Q: How does a small protein grip a helical surface made largely of hydrocarbon, with only scattered polar groups to fix its position? The target is ATP F0F1 synthase subunit C from Actinophytocola sp., and the binder is a 69-residue minibinder.

Target sequence: MAIEQGEALVRLGAFIGGGVAIGVSAAGASIGDGLAGSQLLAGVARQPEAQQRLMTPFLMVVSFAESNFFISLGFALLLFYVTPGL

Starting binder: SLSGAIDFLSVLISILSEVIEILKKIKKEVEGDEEKKSYIEDILAAVEAHQNALKALLAKAIEEDENNQ

Structure prediction before any mutation:
Amino acid sequence: MAIEQGEALVRLGAFIGGGVAIGVSAAGASIGDGLAGSQLLAGVARQPEAQQRLMTPFLMVVSFAESNFFISLGFALLLFYVTPGL
Amino acid sequence: SLSGAIDFLSVLISILSEVIEILKKIKKEVEGDEEKKSYIEDILAAVEAHQNALKALLAKAIEEDENNQ
Repeated sequence: MAIEQGEALVRLGAFIGGGVAIGVSAAGASIGDGLAGSQLLAGVARQPEAQQRLMTPFLMVVSFAESNFFISLGFALLLFYVTPGL
Repeated sequence: SLSGAIDFLSVLISILSEVIEILKKIKKEVEGDEEKKSYIEDILAAVEAHQNALKALLAKAIEEDENNQ
């Protein structure tokens, strides 16, 4: 049956695509958090009294980056369990 | 103080540690399937790399908080 060959191709595509997607997402989240963190720490180093004003934008950016990362992680695990042929 | 940032990063790192432990258990369960094992290893490497970046940022935040007296 040609179905078995088609499932093997879908599985290969899903595992390669999922691995690349989660790798890129992890790198993106790490860079985003690092940029937000660097701005927070540089701002605090110049004006220690600004810590509270700088905290909100820091948390917003980090929360956004982490949301994207965890969504990608969820999708990678979804592909793991629903990919046909296994 | 930077305690809000430190607390938030610490919580994220802890959550990622739990995710890493779950992934390691899944990896052990699928060791007989090389393709699934390799895929879980890719996910695990990505999560560990991200956690390491957060640990580095946390360490810098703690150092700056201590210098801010």

A: The binder lays two helices against the target, burying nonpolar side chains and pairing some polar ones. Every binding outcome here is a prediction drawn from modeled target–binder complexes, with nothing measured. Each mutant is made from, and compared with, the incumbent, the best design so far.

Q: How does Ala5Asp/Leu12Tyr fare?

A: It is strongly disfavored by the calculation. In the binder's first helix, Ala5 rests on target Met55 and Phe58, and Leu12 on target Glu66. The mutant has no reliable placement. A carboxylate among nonpolar groups is a plausible cost, though the bulkier tyrosine could also contribute.

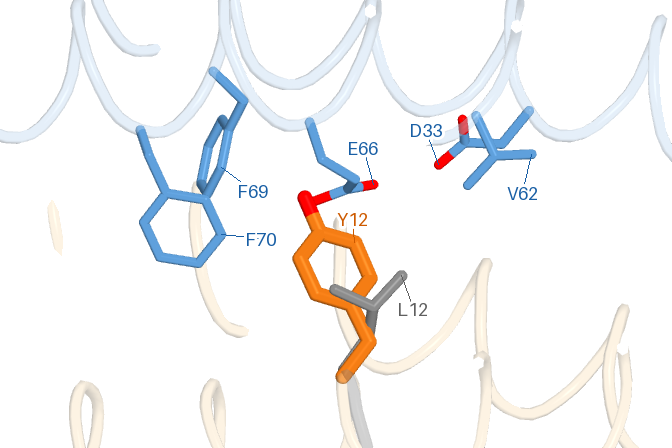
Leu12Tyr, overlaid on the incumbent's pose near target Val62, Glu66 and Phe70, with the old side chain gray, the new one orange and target residues blue. Here and below, any dashes link polar atoms that lie close in one sampled model; the description keeps to bonds found in a majority of the models.

Q: What about Ala46Tyr/Lys60Trp?

A: This scores far below the incumbent. Ala46, in the binder's second helix, sits against target Ile22, while Lys60 only grazes target Leu41. No dependable complex emerges with the two large rings. Crowding is possible, especially where only a methyl group stood.

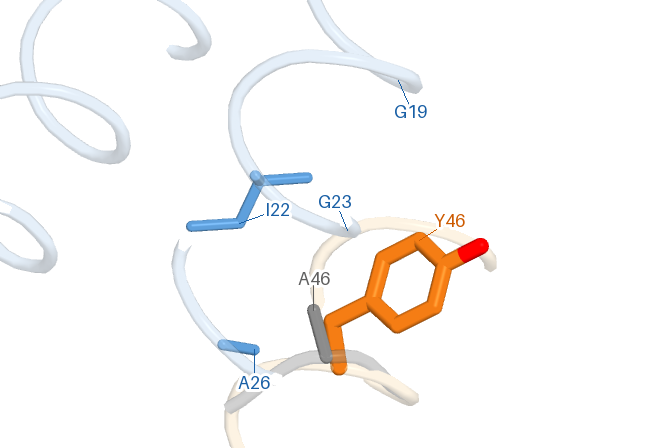
Ala46Tyr beside target Gly19, Ile22, Gly23 and Ala26.

Q: And Lys36Leu/Leu57Gln?

A: The mutant is expected to be a weaker binder. Leucine at 36 keeps the lysine's contacts with target Phe15, Phe80 and Leu86 and adds Arg11. Leu57 lies on target Gly37, whereas glutamine merely brushes that area. Glycine leaves a flat patch that probably suits a nonpolar cover, so position 57 is the likelier cause.

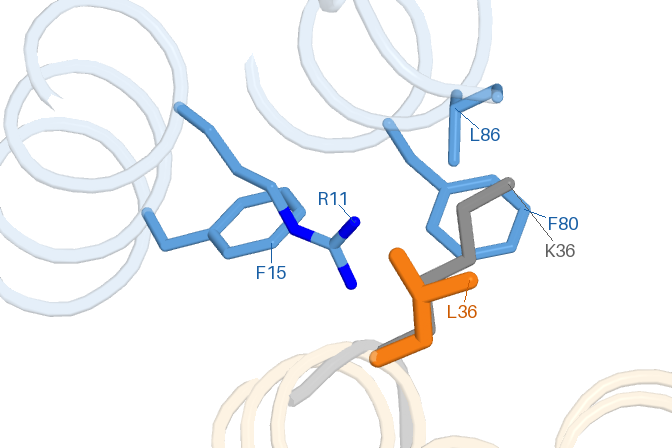
Lys36Leu with target Arg11, Phe15, Phe80 and Leu86.

Q: What does Leu2Phe/Val47Tyr do?

A: It is computed to be highly unfavorable. Leu2, in the binder's opening loop, nestles against target Leu40, Leu41 and Val44, with a backbone hydrogen bond to Gln51. Binder Val47 meets target Phe69. The mutant's position is uncertain; either rigid ring may be too large for a space fitted by an aliphatic side chain.

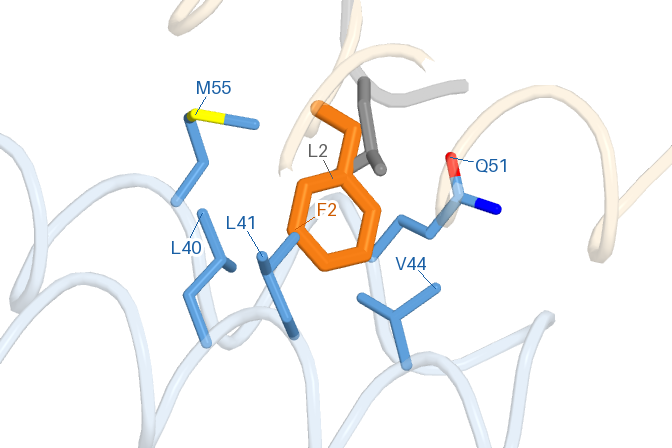
Leu2Phe, overlaid on the incumbent's pose, with target Leu40, Leu41, Val44 and Gln51.

Q: How does Gly4Pro/Ala53Ser compare?

A: The calculation favors it, and it becomes the incumbent. Gly4 hardly reaches target Met55, but proline packs against it and may also steady the start of the first helix. Serine at 53 keeps alanine's contact with target Ser30 and adds a hydrogen bond to it. Either replacement, or both, could supply the gain.

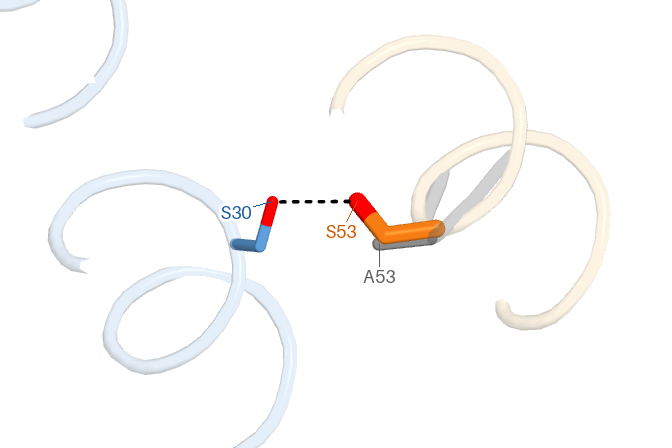
Ala53Ser next to target Ser30.

Q: What happens with Phe8His/Asn68Asp?

A: A much weaker binder is predicted. Binder Phe8 covers target Leu59 and Val62, and Asn68, near the binder's end, lightly touches target Val44 and Pro48. The mutant cannot be placed with confidence. Histidine offers less nonpolar surface, and aspartate brings charge to a nonpolar spot.

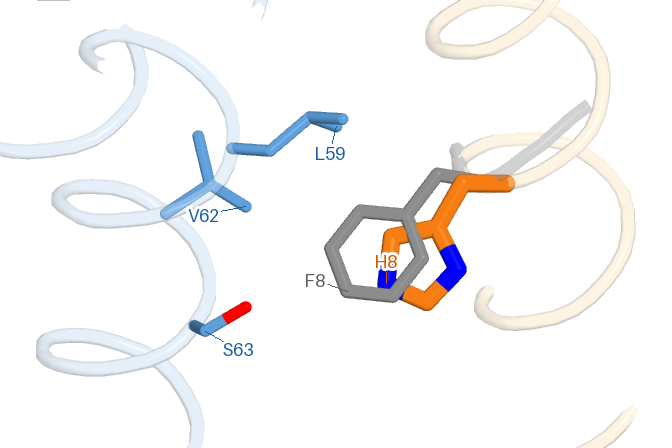
Phe8His, overlaid on the incumbent's pose, near target Leu59, Val62 and Ser63.

Q: And Phe8Lys/Lys36Arg?

A: That pair is heavily disfavored. No trustworthy pose results, so new contacts are unknown. Arginine preserves the charge of binder Lys36, which lies on target Phe15 and Phe80. Lysine at 8 is the more drastic change, trading the ring on target Leu59 and Val62 for a flexible, charged chain.

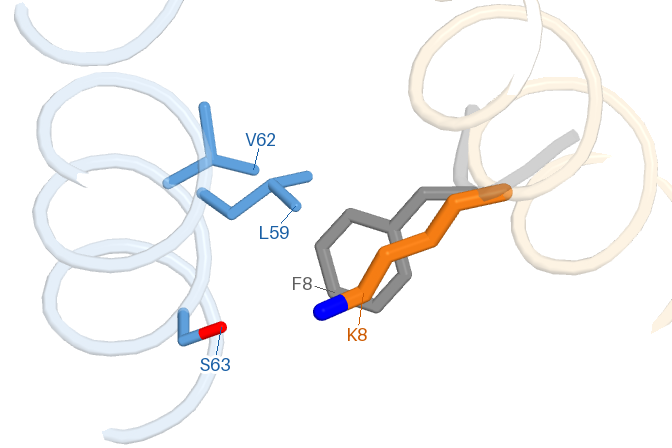
Phe8Lys, overlaid on the incumbent's pose, beside target Leu59, Val62 and Ser63.

Q: What about Phe8His/Ser38Lys?

A: It too scores far below the incumbent. The binding geometry is again unresolved. Binder Ser38 has no consistent target contact to lose, which points toward histidine being a poor cover for target Leu59 and Val62, although it is never tested alone.

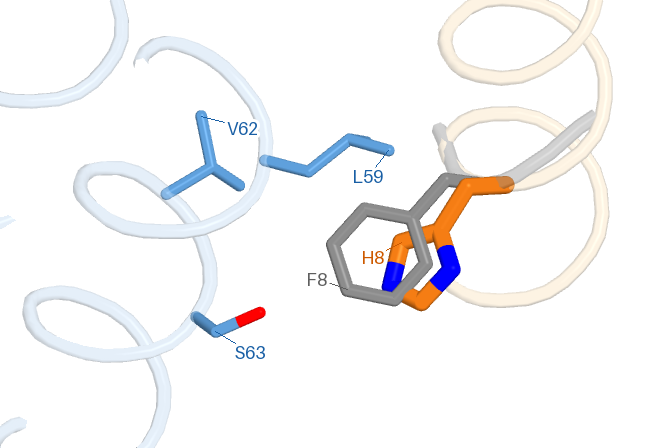
Phe8His, overlaid on the incumbent's pose, facing target Leu59, Val62 and Ser63.

Q: How does Tyr39Ile/Ala46Ile fare?

A: The computed effect is very unfavorable. Binder Tyr39 spans target Phe15, Gly18, Ala76 and Phe80 and hydrogen-bonds to the Ala76 backbone; isoleucine keeps only the phenylalanines. Ile46 touches target Gly23 as well as Ile22. Binder Leu16 gains target Phe69, but Ile43, Val47 and Ser53 lose their packing, suggesting that the second helix sits less snugly.

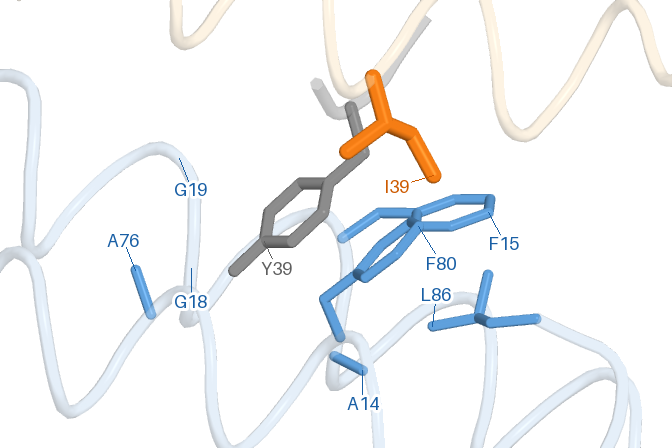
Tyr39Ile among target Phe15, Gly18, Ala76 and Phe80.

Q: What does Phe8Trp/Asn68Gln do?

A: It is expected to bind more strongly and takes over as the incumbent, retaining Pro4 and Ser53. Tryptophan stays on target Leu59, gives up Val62 and hydrogen-bonds to Ser63, combining a broad nonpolar face with a ring NH. Glutamine, longer than asparagine, hydrogen-bonds to the target's Val44 backbone and packs on Pro48. Binder Leu16 also picks up target Phe69. The credit cannot be divided between the replacements.

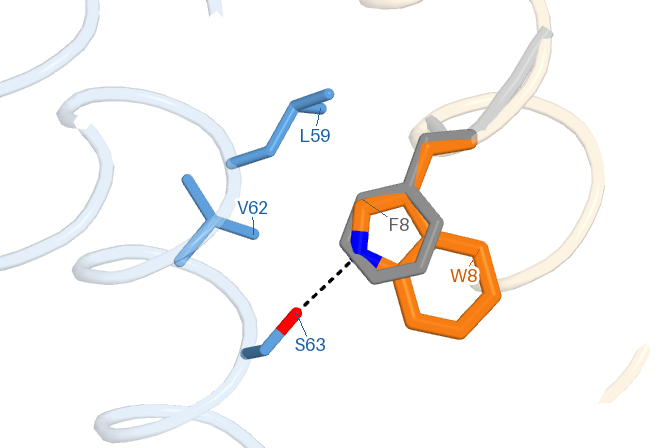
Phe8Trp with target Leu59, Val62 and Ser63.

Q: And Pro4Gly/Ser53Ala?

A: This reversion scores below the incumbent. Glycine loses target Met55, and alanine touches target Ser30 without the hydrogen bond. Binder Trp8 also trades its bond to target Ser63 for contact with Val62. The proline and serine thus still help as a pair, with their separate shares unknown.

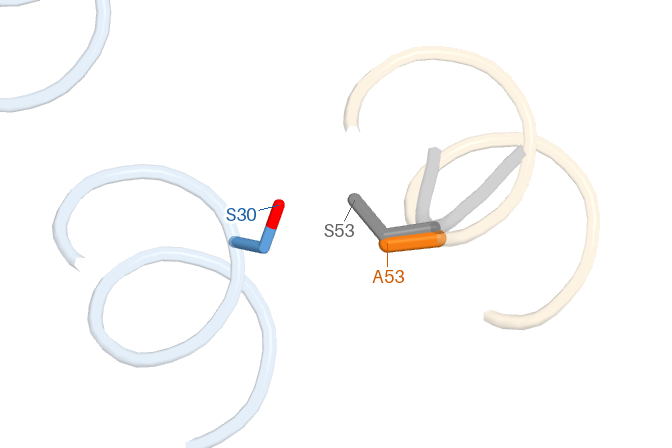
Ser53Ala beside target Ser30.

Q: What about Pro4Glu/Glu35Gly?

A: The calculation disfavors it. Glutamate at 4 only skims target Gln52 and Met55. Binder Glu35 forms a salt bridge with target Arg11 and leans on Phe15; glycine drops the bridge, scarcely meets Phe15 and may loosen the second helix. Binder Trp8 loses its bond to target Ser63 too.

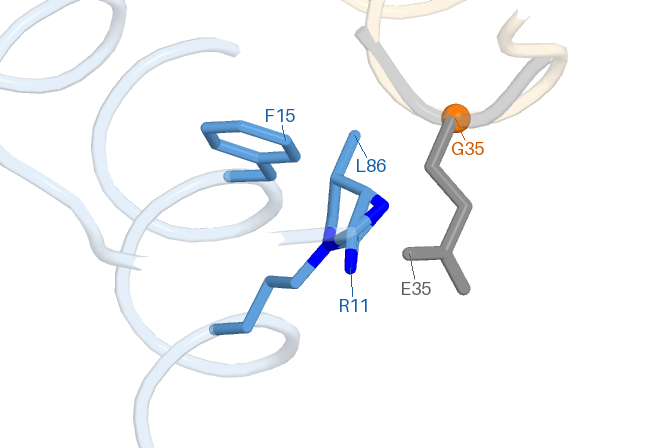
Glu35Gly near target Arg11, Phe15 and Leu86.

Q: How does Leu23Phe/Leu54Phe compare?

A: It is computed to be far less favorable. Binder Leu23 barely reaches target Leu77, while phenylalanine engages Leu73 and Leu77. Phe54 adds target Glu66 to leucine's contact with target Asp33. Meanwhile binder Trp8, Leu16 and Ile43 lose their links to target Ser63, Phe69 and Ala76, respectively. The rings may gain local contact at the expense of the overall fit.

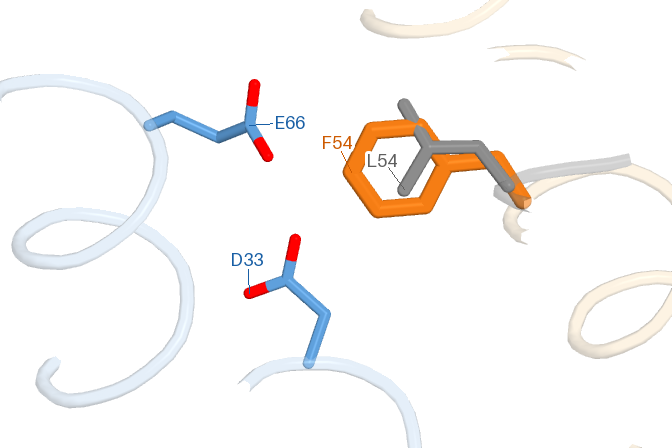
Leu54Phe with target Asp33 and Glu66.

Q: And Leu23Tyr/Ala46Arg?

A: The calculation disfavors this one sharply. Tyrosine likewise reaches target Leu73 and Leu77, and arginine extends from target Ile22 to Gly23, with no salt bridge to offset its charge. Binder Val30 loses target Phe80, and binder Glu35 loses target Phe15. Every enlargement at 46 accompanies a large drop, suggesting tight space, though each comes with another replacement.

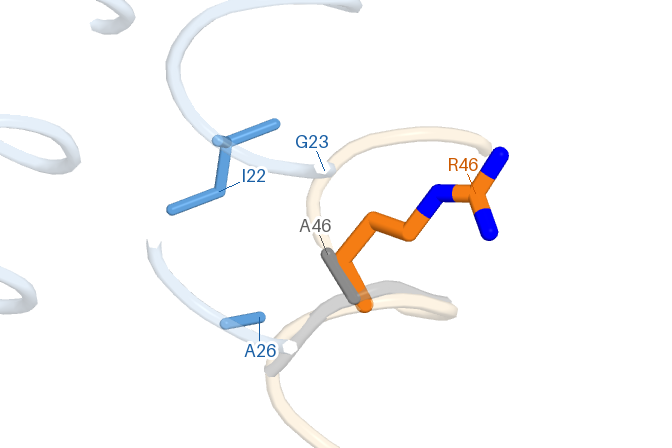
Ala46Arg against target Ile22, Gly23 and Ala26.

Q: What happens with Trp8Lys/Gln68Asn?

A: Predicted binding is much weaker. The replacements remove the indole that meets target Leu59 and Ser63 and shorten the amide that reaches target Val44 and Pro48. No convincing pose remains. Asparagine is tolerated at 68 in the starting design, so lysine is the stronger suspect.

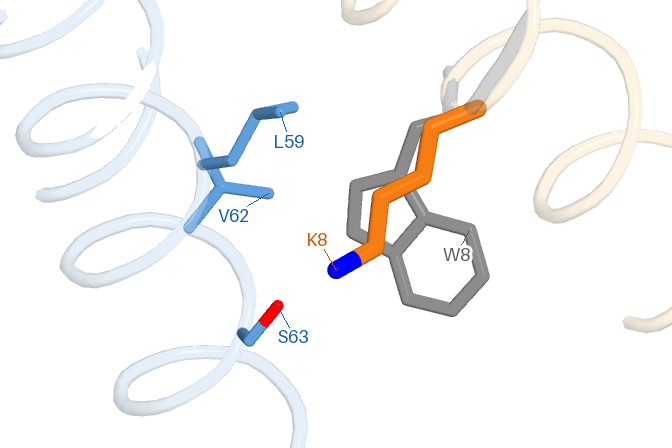
Trp8Lys, overlaid on the incumbent's pose, near target Leu59, Val62 and Ser63.

Q: What about Leu57Asp/Glu64Gln?

A: It falls far below the incumbent's score. Binder Leu57 lies on target Asp33 and Gly37, and binder Glu64 on target Leu41 and Ala45. Their replacements just brush Ser63 and Thr56, on another target helix, implying a shifted binder. Repulsion between the new aspartate and target Asp33 could contribute; both polar replacements at 57 give up the packing on Gly37.

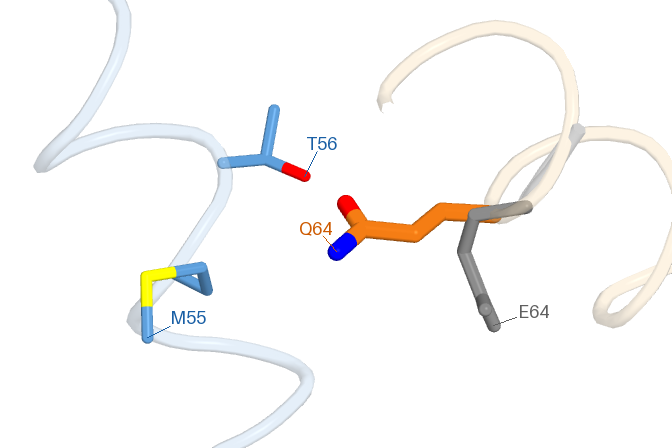
Glu64Gln near target Met55 and Thr56, with the incumbent overlaid on the mutant's pose.

Q: How does Glu35Leu/Leu54Ile fare?

A: It is strongly disfavored in the calculation. Leucine cannot reproduce binder Glu35's salt bridge to target Arg11, and isoleucine branches closer to the backbone than the Leu54 that rests on target Asp33. Without a credible pose, contacts cannot explain the size of the drop.

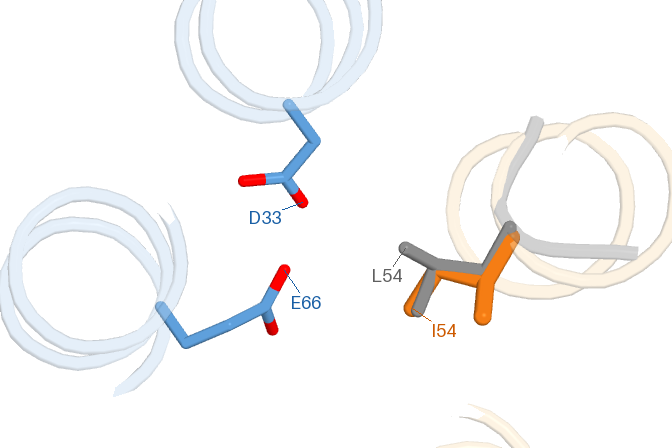
Leu54Ile, overlaid on the incumbent's pose, beside target Asp33 and Glu66.

Q: And Ser53Leu/Gln68His?

A: A far weaker binder is expected. Leucine removes the hydroxyl bonded to target Ser30 and adds bulk where serine and alanine both fit. Histidine may not reach the target's Val44 backbone as glutamine does. These remain inferences, since the mutant has no well-defined placement.

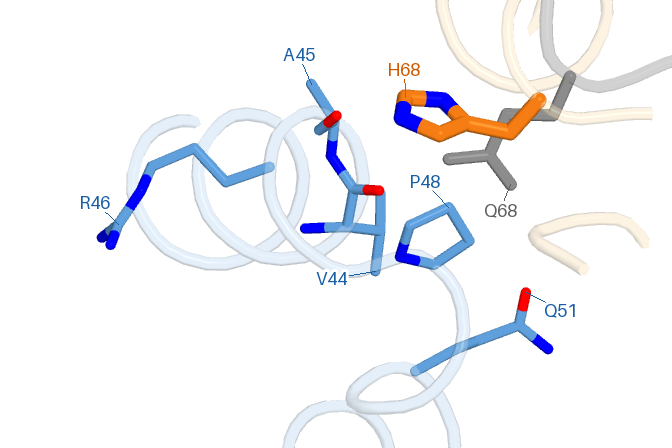
Gln68His, overlaid on the incumbent's pose, near target Val44, Ala45 and Pro48.

Q: Which design is best overall?

A: The one carrying Gly4Pro/Phe8Trp/Ala53Ser/Asn68Gln. It scores far above the starting binder, and its interface is predicted with confidence.

Final binder: SLSPAIDWLSVLISILSEVIEILKKIKKEVEGDEEKKSYIEDILAAVEAHQNSLKALLAKAIEEDENQQ

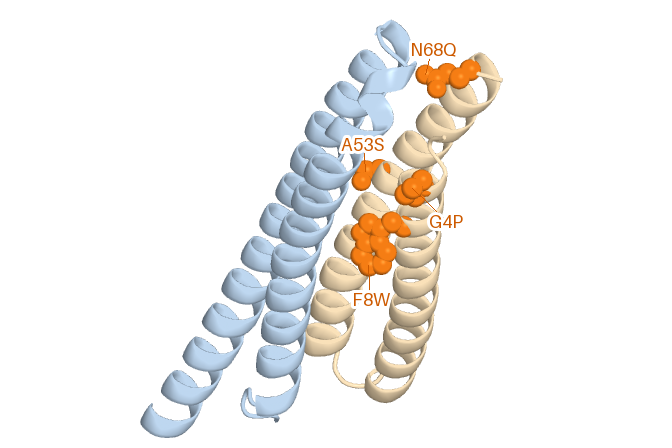
The whole final complex, with the target pale blue, the binder pale orange and side chains that differ from the start as orange spheres.

Q: What does this target want from a binder?

A: The predictions favor close nonpolar packing with well-placed hydrogen bonds. At the binder's start, that means Leu2 against target Leu40, Leu41 and Val44, compact Pro4 and Ala5 on target Met55, and a large aromatic at 8, with tryptophan meeting target Leu59 and Ser63. Binder Ile15 and Leu16 cover target Phe70.

Along the second helix, they favor Glu35 opposite target Arg11, Tyr39 reaching the target's Ala76 backbone, small Ala46 against target Ile22, Ser53 paired with target Ser30, and leucines at 54 and 57 over target Asp33 and Gly37. Beyond these, binder Gln68 reaches the target's Val44 backbone. Binder His50 hydrogen-bonds to target Ser30 and Glu66, but is never varied.

They disfavor charge at binder positions 5, 8 and 57, histidine at 8, loss of the acid at 35, and extra bulk at 2, 23, 46, 47 or 54, as well as leucine at 53. Because replacements always come in pairs, these preferences are inferred, and those that recur with different partners, as at 8 and 46, are the best supported.